The target is a polymerase beta nucleotidyltransferase domain-containing protein from Pseudomonadota, possibly a single domain of it: MNIEDMKNAVAKWAVTEPIIRKAYVFGSRVRGTHKPNSDLDVAVEIYTLLGDENPLTTWICEAQRLKASIAGIVPMIIDLYWYGGAIETPCVHAGLQDGNIMVFDAEAALPT

The starting design is a nanobody (VHH): EVQLVESGGGLVQAGGSLRLSCVASGITLSDYMGAWYRQPPGNERDWVATILGGTTYYADSVKGRFTVSRDNAKNTLYLQMNSLEPEDTATYYCWDTKNQIWGQGTLVTVSS

The two are predicted to dock like this:
């Protein structure tokens, strides 16, 4: 599966999930340093569900469901991460800074 | 009072058509992501269709039969359902990403 197919598969997944604000592919497969059996690293920014205090609360409650959902659609082993910015998620932030491709933005059609 | 209200459900024979409407009350729908989901009896809620910035996406099970659309002048999200099958029997829900709210649902029953 090439990187374009991976991008399209992750985007196809993200449109089915109402809580996903943005999705990124990153890690060794984006940098071209991966082994043949490397996982695909995916990071998501999410909305806070009604009744939750913040996106971390929503992530804690939804992470297992989201991981099962993407595994059912994307034909690869996925490492799925929540991205909450440099302070909340510094390791994911560093990984995204090393190279990423944004594959989905729920707000892409917003007027500017 | 802020809510999304689905309508247009009912009993229909297999092969028939229905158009569902989702009218926003107390809020204005936007041009970015809106979606339809359905909950078959005794099952979990499944994704059906998404409209994002004029682009439409469909679950494989409904592709070619269902059409999602939006009319912002009427503050309404639509789902046109053609060639209905008994497997389409479910309560249908709409989602609007800008306002982060669900509709209350409308029941569609497809008889063989």
């Amino acid at each position: 599966m090439n990187i374009e197919d991976m991008k399209n598969a992750v985007a196809k997944w993200a449109v089915t999930e109402p809580i996903i604000r943005k999705a990124y592919v990153f890690g060794s497969r984006v940098r071209g340093t991966h082994k043949p059996n490397s996982d695909l690293d995916v990071a998501v920014e999410i909305y806070t569900l009604l009744g939750d205090e913040n996106p971390l609360t929503t992530w804690i409650c939804e992470a297992q469901r989201l991981k099962a959902s993407i595994a059912g659609i994307v034909p690869m082993i996925i490492d799925l991460y929540w991205y909450g910015g440099a302070i909340e998620t510094p390791c994911v932030h560093a990984g995204l800074q090393d190279g990423n491709i944004m594959v989905f933005d729920a707000e892409a059609a917003l007027p500017t | 009072e802020v809510q999304l209200v689905e309508s247009g459900g009912g009993l229909v024979q297999a092969g028939g058509s229905l158009r569902l409407s989702c009218v926003a009350s107390g809020i204005t729908l936007s041009d970015y992501m809106g979606a339809w989901y359905r909950q078959p009896p005794g099952n979990e809620r499944d994704w059906v269709a998404t409209i994002l910035g004029g682009t439409t996406y469909y679950a494989d099970s409904v592709k070619g039969r269902f059409t999602v659309s939006r009319d912002n002048a009427k503050n309404t999200l639509y789902l046109q359902m053609n060639s209905l099958e008994p497997e389409d029997t479910a309560t249908y829900y709409c989602w609007d990403t800008k306002n982060q709210i669900w509709g209350q649902g409308t029941l569609v029953t497809v008889s063989s």

Numbering is sequential along each chain rather than by an antibody convention. All structures here are computed, and each gain or loss reflects a prediction, not a measured affinity.

The nanobody sits against a helix end (target V15 and T16), the following loop (P18), a strand residue (Y47) and a loop near the C terminus (A106 and E107). Binder Y37, W95 and W102 gather around P18. Framework W47 rests on T16, whose backbone hydrogen-bonds to Y37. In CDR2, T50 and Y57 meet V15, and L52 meets A106. Y32 in CDR1 lies against E107, while T97 and Q100 in CDR3 touch Y47. Each design is built on and compared with the best so far, the incumbent.

## Design 1: Y57H

Binder Y57, in CDR2, rests on target V15. Swapping it for histidine gives a predicted loss, and the nanobody can no longer be placed reliably. The smaller, more polar ring may cover the valine less well.

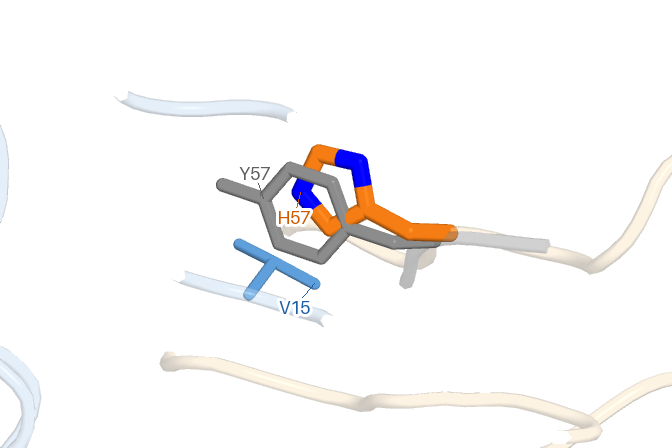
Y57H beside target V15, with the old side chain in gray, the new one in orange and the target in blue. These views use one predicted model apiece and draw its polar contacts as dashes; the text goes by what most predictions agree on, which may be fewer bonds.

## Design 2: G53F and Y57R

Phenylalanine replaces CDR2 G53, which has no consistent target contact, and arginine replaces Y57 over V15. The pair brings a predicted loss with an uncertain binding mode. A charged side chain may suit valine poorly, or the glycine loop may resist added bulk; the effects cannot be separated.

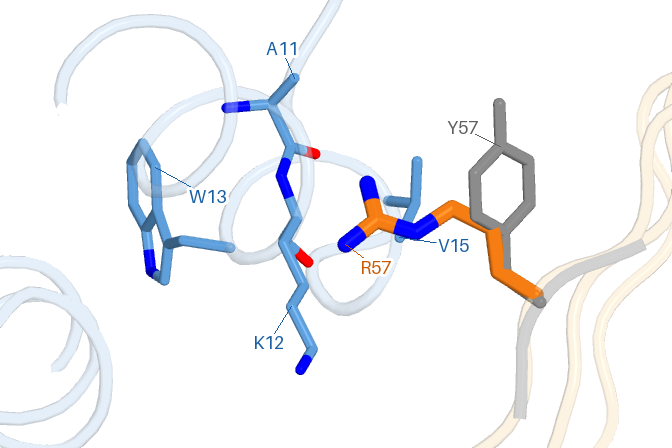
Y57R laid onto the earlier design's pose, with target A11, K12, W13 and V15.

## Design 3: Y32E

In CDR1, the tyrosine lying against target E107 becomes glutamate. A predicted loss follows, and no dependable placement emerges. Setting one carboxylate near another plausibly adds repulsion while removing the ring's packing surface.

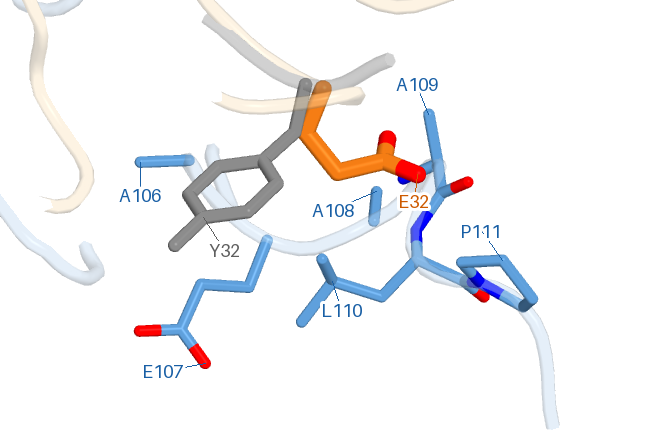
Y32E laid onto the earlier design's pose, with target A106 through P111.

## Design 4: Y32F and Y57I

Y32, against E107, loses its hydroxyl, and Y57, against V15, becomes branched and aliphatic. This is a predicted loss, with the docking left unresolved. Nonpolar surface at these positions seems insufficient, though either swap could be responsible.

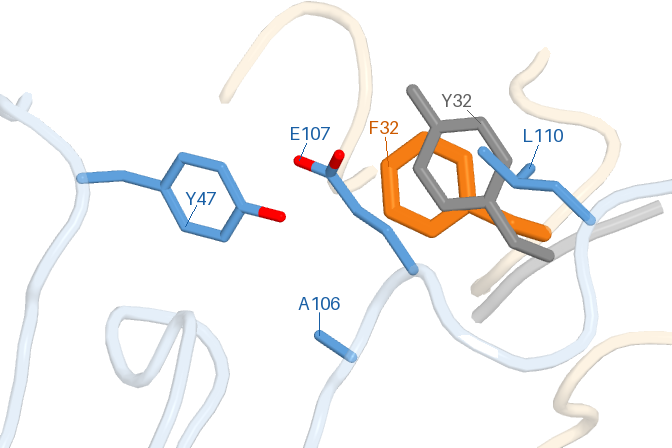
Y32F with target Y47, A106, E107 and L110.

## Design 5: T55G

CDR2 T55 makes no lasting contact with the target and is swapped for glycine. The result is a predicted loss and a doubtful pose. Contacts do not explain it, although glycine could loosen the loop.

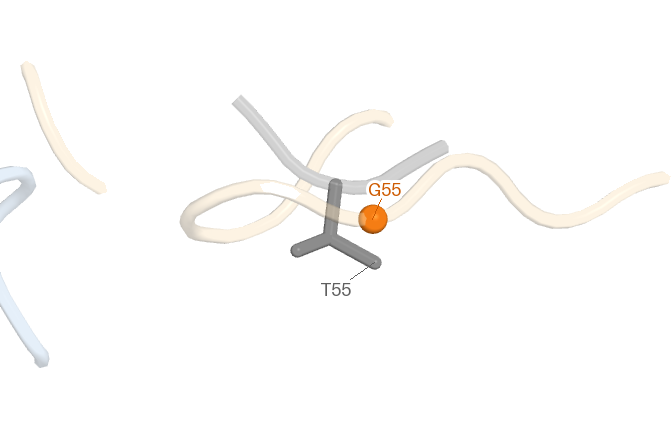
T55G, with no target residue close enough to be drawn.

## Design 6: Y32Q and G53L

Glutamine takes the place of Y32 beside E107, and leucine that of G53, which lacks a regular partner. Together they produce a predicted loss, with no trustworthy contacts to read. Glutamine avoids a negative charge, but it may fit poorly, or leucine may disturb CDR2.

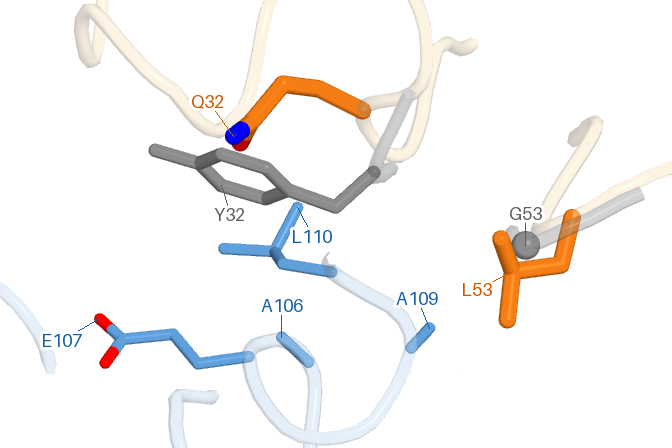
Y32Q and G53L with target A106, E107, A109 and L110.

## Design 7: Y32W and Y57D

The ring against E107 grows to tryptophan, while the ring against V15 gives way to aspartate. The design registers a predicted loss and finds no settled position. Crowding at binder position 32 and a charge beside the valine are both possible causes.

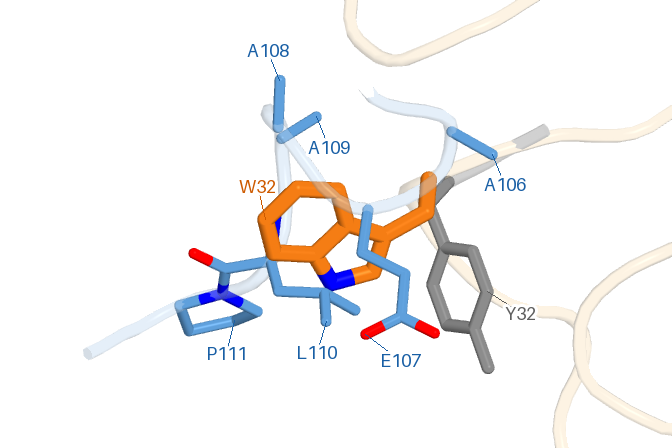
Y32W laid onto the earlier design's pose, with target A106 through P111.

## Design 8: T50N

Binder T50, in CDR2, hydrogen-bonds to the backbone of target V15. Asparagine here yields a predicted loss, and the complex becomes uncertain. Its amide can also form hydrogen bonds, but reaches farther than a hydroxyl and may not fit the space.

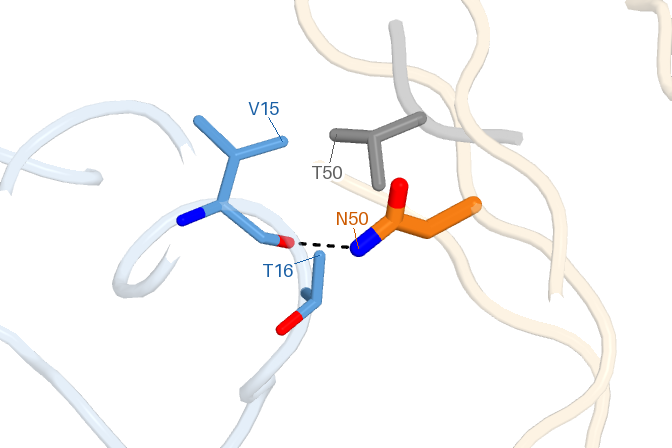
T50N with target V15 and T16.

## Design 9: Y57L

Leucine replaces the tyrosine covering V15, with no accompanying swap. The outcome is a predicted loss, without a credible pose, so the starting design remains the incumbent. Since leucine is hydrophobic, the result suggests that tyrosine's shape, reach or hydroxyl matters too.

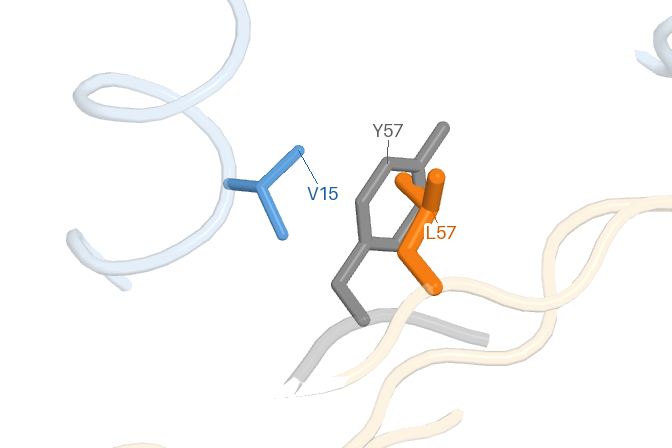
Y57L beside target V15.

## Design 10: Y32N and W95F

Y32, against E107, becomes asparagine, and CDR3 W95, against P18, becomes phenylalanine. The combination is a predicted gain and becomes the incumbent, carrying both swaps forward.

N32 hydrogen-bonds to the backbone of target A106 and A108, F95 keeps the contact with P18, and binder M33 now reaches A106. A short amide may let CDR1 approach the target loop more closely than the larger residues tried there, while phenylalanine still offers proline an aromatic face. Neither swap is tested alone, so the credit belongs to the pair.

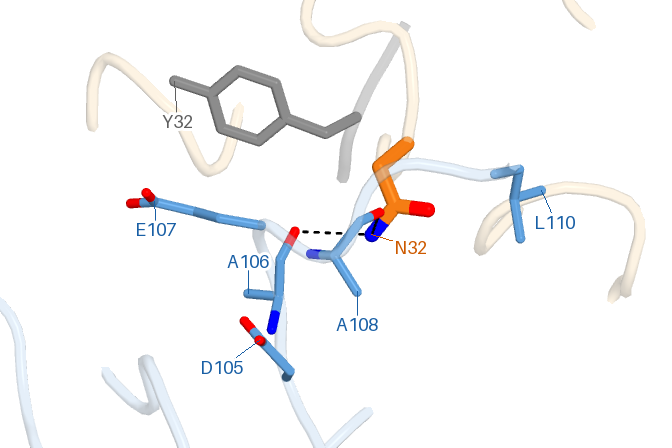
Y32N with target D105, A106, E107, A108 and L110.

## Design 11: Y57H and F95G

Histidine replaces Y57 at V15, and glycine removes the F95 ring from P18. The predicted loss is large, and the nanobody's placement is unclear. Y57H was already unfavorable in the starting design, and glycine probably adds a gap beside the proline, but their shares are unknown.

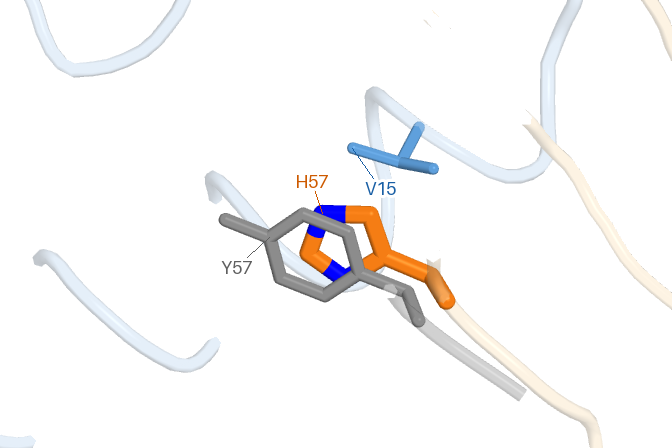
Y57H beside target V15.

## Design 12: F95S

F95, resting on P18, is swapped for serine. This single change causes a large predicted loss and leaves no well-defined complex. A small hydroxyl side chain presumably cannot replace the ring's cover of proline, a reading that also fits the glycine variant.

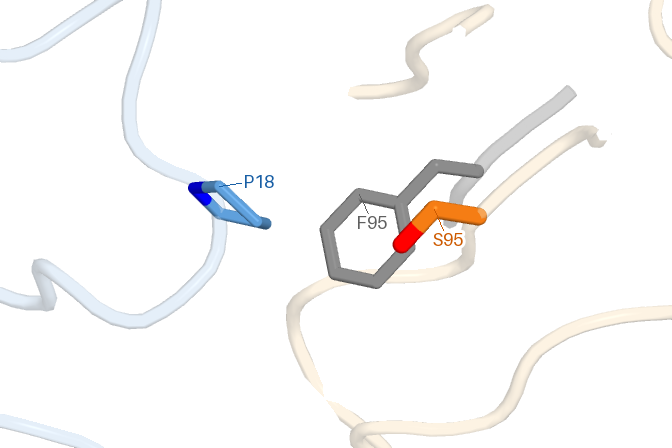
F95S beside target P18.

## Design 13: N32W

Tryptophan replaces N32, the hydrogen-bond partner of the A106 and A108 backbone. A large predicted loss results, and the pose is no longer reliable. The bulky indole probably cannot reproduce the amide's close approach to the target loop.

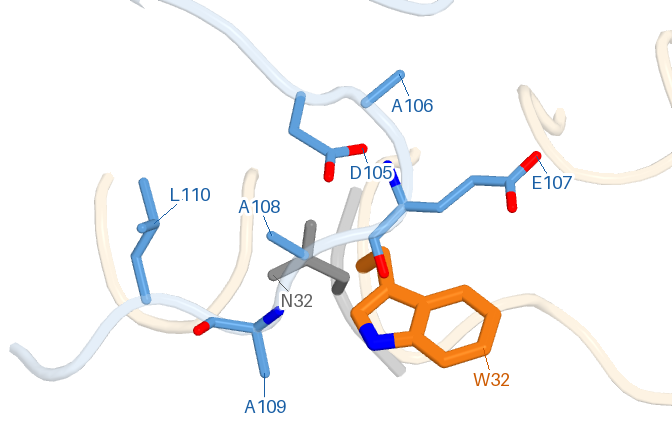
N32W with target D105 through L110.

## Design 14: G53K

In the incumbent, G53 only grazes target L110. Lysine in its place gives a predicted loss. K53 lies against A109, but the hydrogen bonds from N32 to A106 and A108 disappear. A side chain here may hold the target loop away from CDR1, consistent with the losses in designs carrying phenylalanine or leucine at this position.

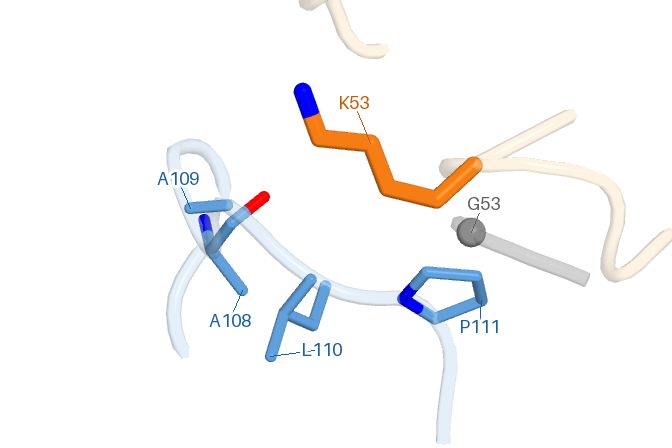
G53K with target A108, A109, L110 and P111.

## Design 15: T97R

CDR3 T97, which touches target Y47, becomes arginine. The swap delivers a large predicted gain and is kept in the new incumbent.

R97 hydrogen-bonds to the backbone of target A14, V15, E17 and I20, and lies against P18, Y47 and F104. Helix ends often expose carbonyl oxygens, which suit a positively charged guanidinium group. Arginine probably reaches these where threonine cannot, while its long stem packs among the rings. The pose shifts, giving up the hydrogen bonds from N32 to A108 and from T50 to V15, a cost the new contacts apparently outweigh.

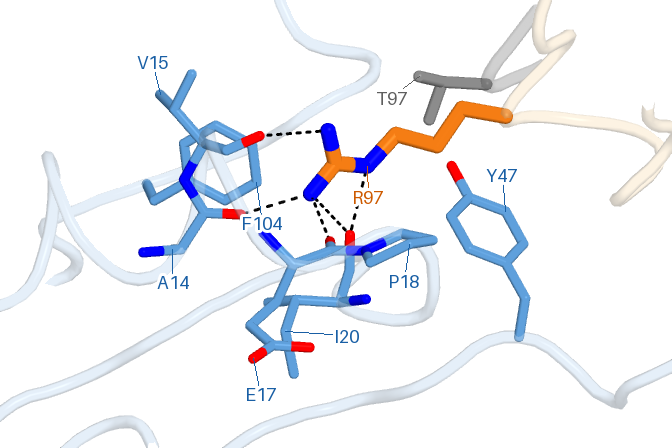
T97R with target A14, V15, E17, P18, I20, Y47 and F104.

## Design 16: T50S

T50 now simply rests against V15, and serine removes its methyl group. This brings a predicted gain, and the swap is retained.

S50 only brushes V15, but binder M33 forms a backbone-to-backbone hydrogen bond with A106, and L52 gains contact with A108 and A109. The smaller residue may let the nanobody settle closer to that loop. This would fit the loss with the larger asparagine, although that was tested before the pose shifted.

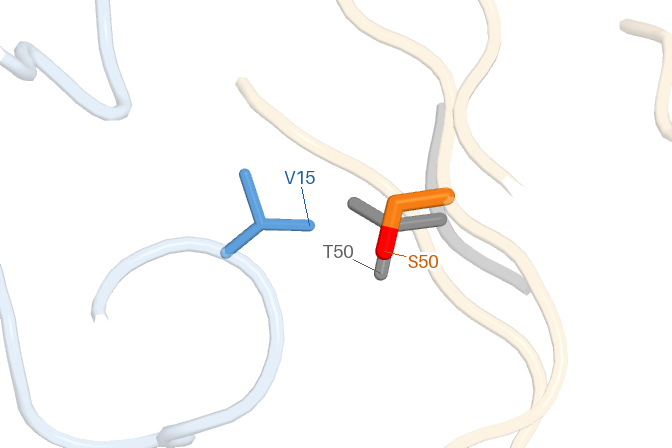
T50S beside target V15.

## The resulting nanobody

Design 16 is the best overall, combining Y32N, T50S, W95F and T97R: EVQLVESGGGLVQAGGSLRLSCVASGITLSDNMGAWYRQPPGNERDWVASILGGTTYYADSVKGRFTVSRDNAKNTLYLQMNSLEPEDTATYYCFDRKNQIWGQGTLVTVSS

It represents a large predicted gain over the start, with a confidently modelled interface. N32 now lies against E107, without its earlier hydrogen bonds. Binder K98 also touches E107, and Q100 hydrogen-bonds to the P18 backbone.

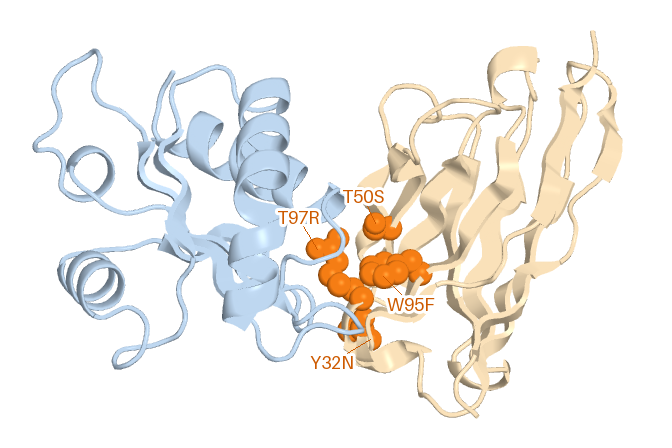
The whole final complex, with the target in pale blue, the binder in pale orange and side chains that differ from the start as orange spheres.

## What the target wants

The predictions favor arginine at binder position 97, reaching the target backbone from A14 to I20 and packing against P18, Y47 and F104. They favor an aromatic ring at 95, alongside Y37 and W102 around P18, and tyrosine at 57 over V15, which M33 and W47 also cover. The target's A106 to A109 loop appears to suit a close approach, with asparagine at 32, backbone pairing from M33 and nonpolar contact from L52. With R97 present, a small serine at 50 is preferred.

The predictions argue against bulky or acidic replacements at 32, asparagine at 50, added side chains at 53, glycine at 55, the tested substitutes for Y57, and stripping the ring from 95.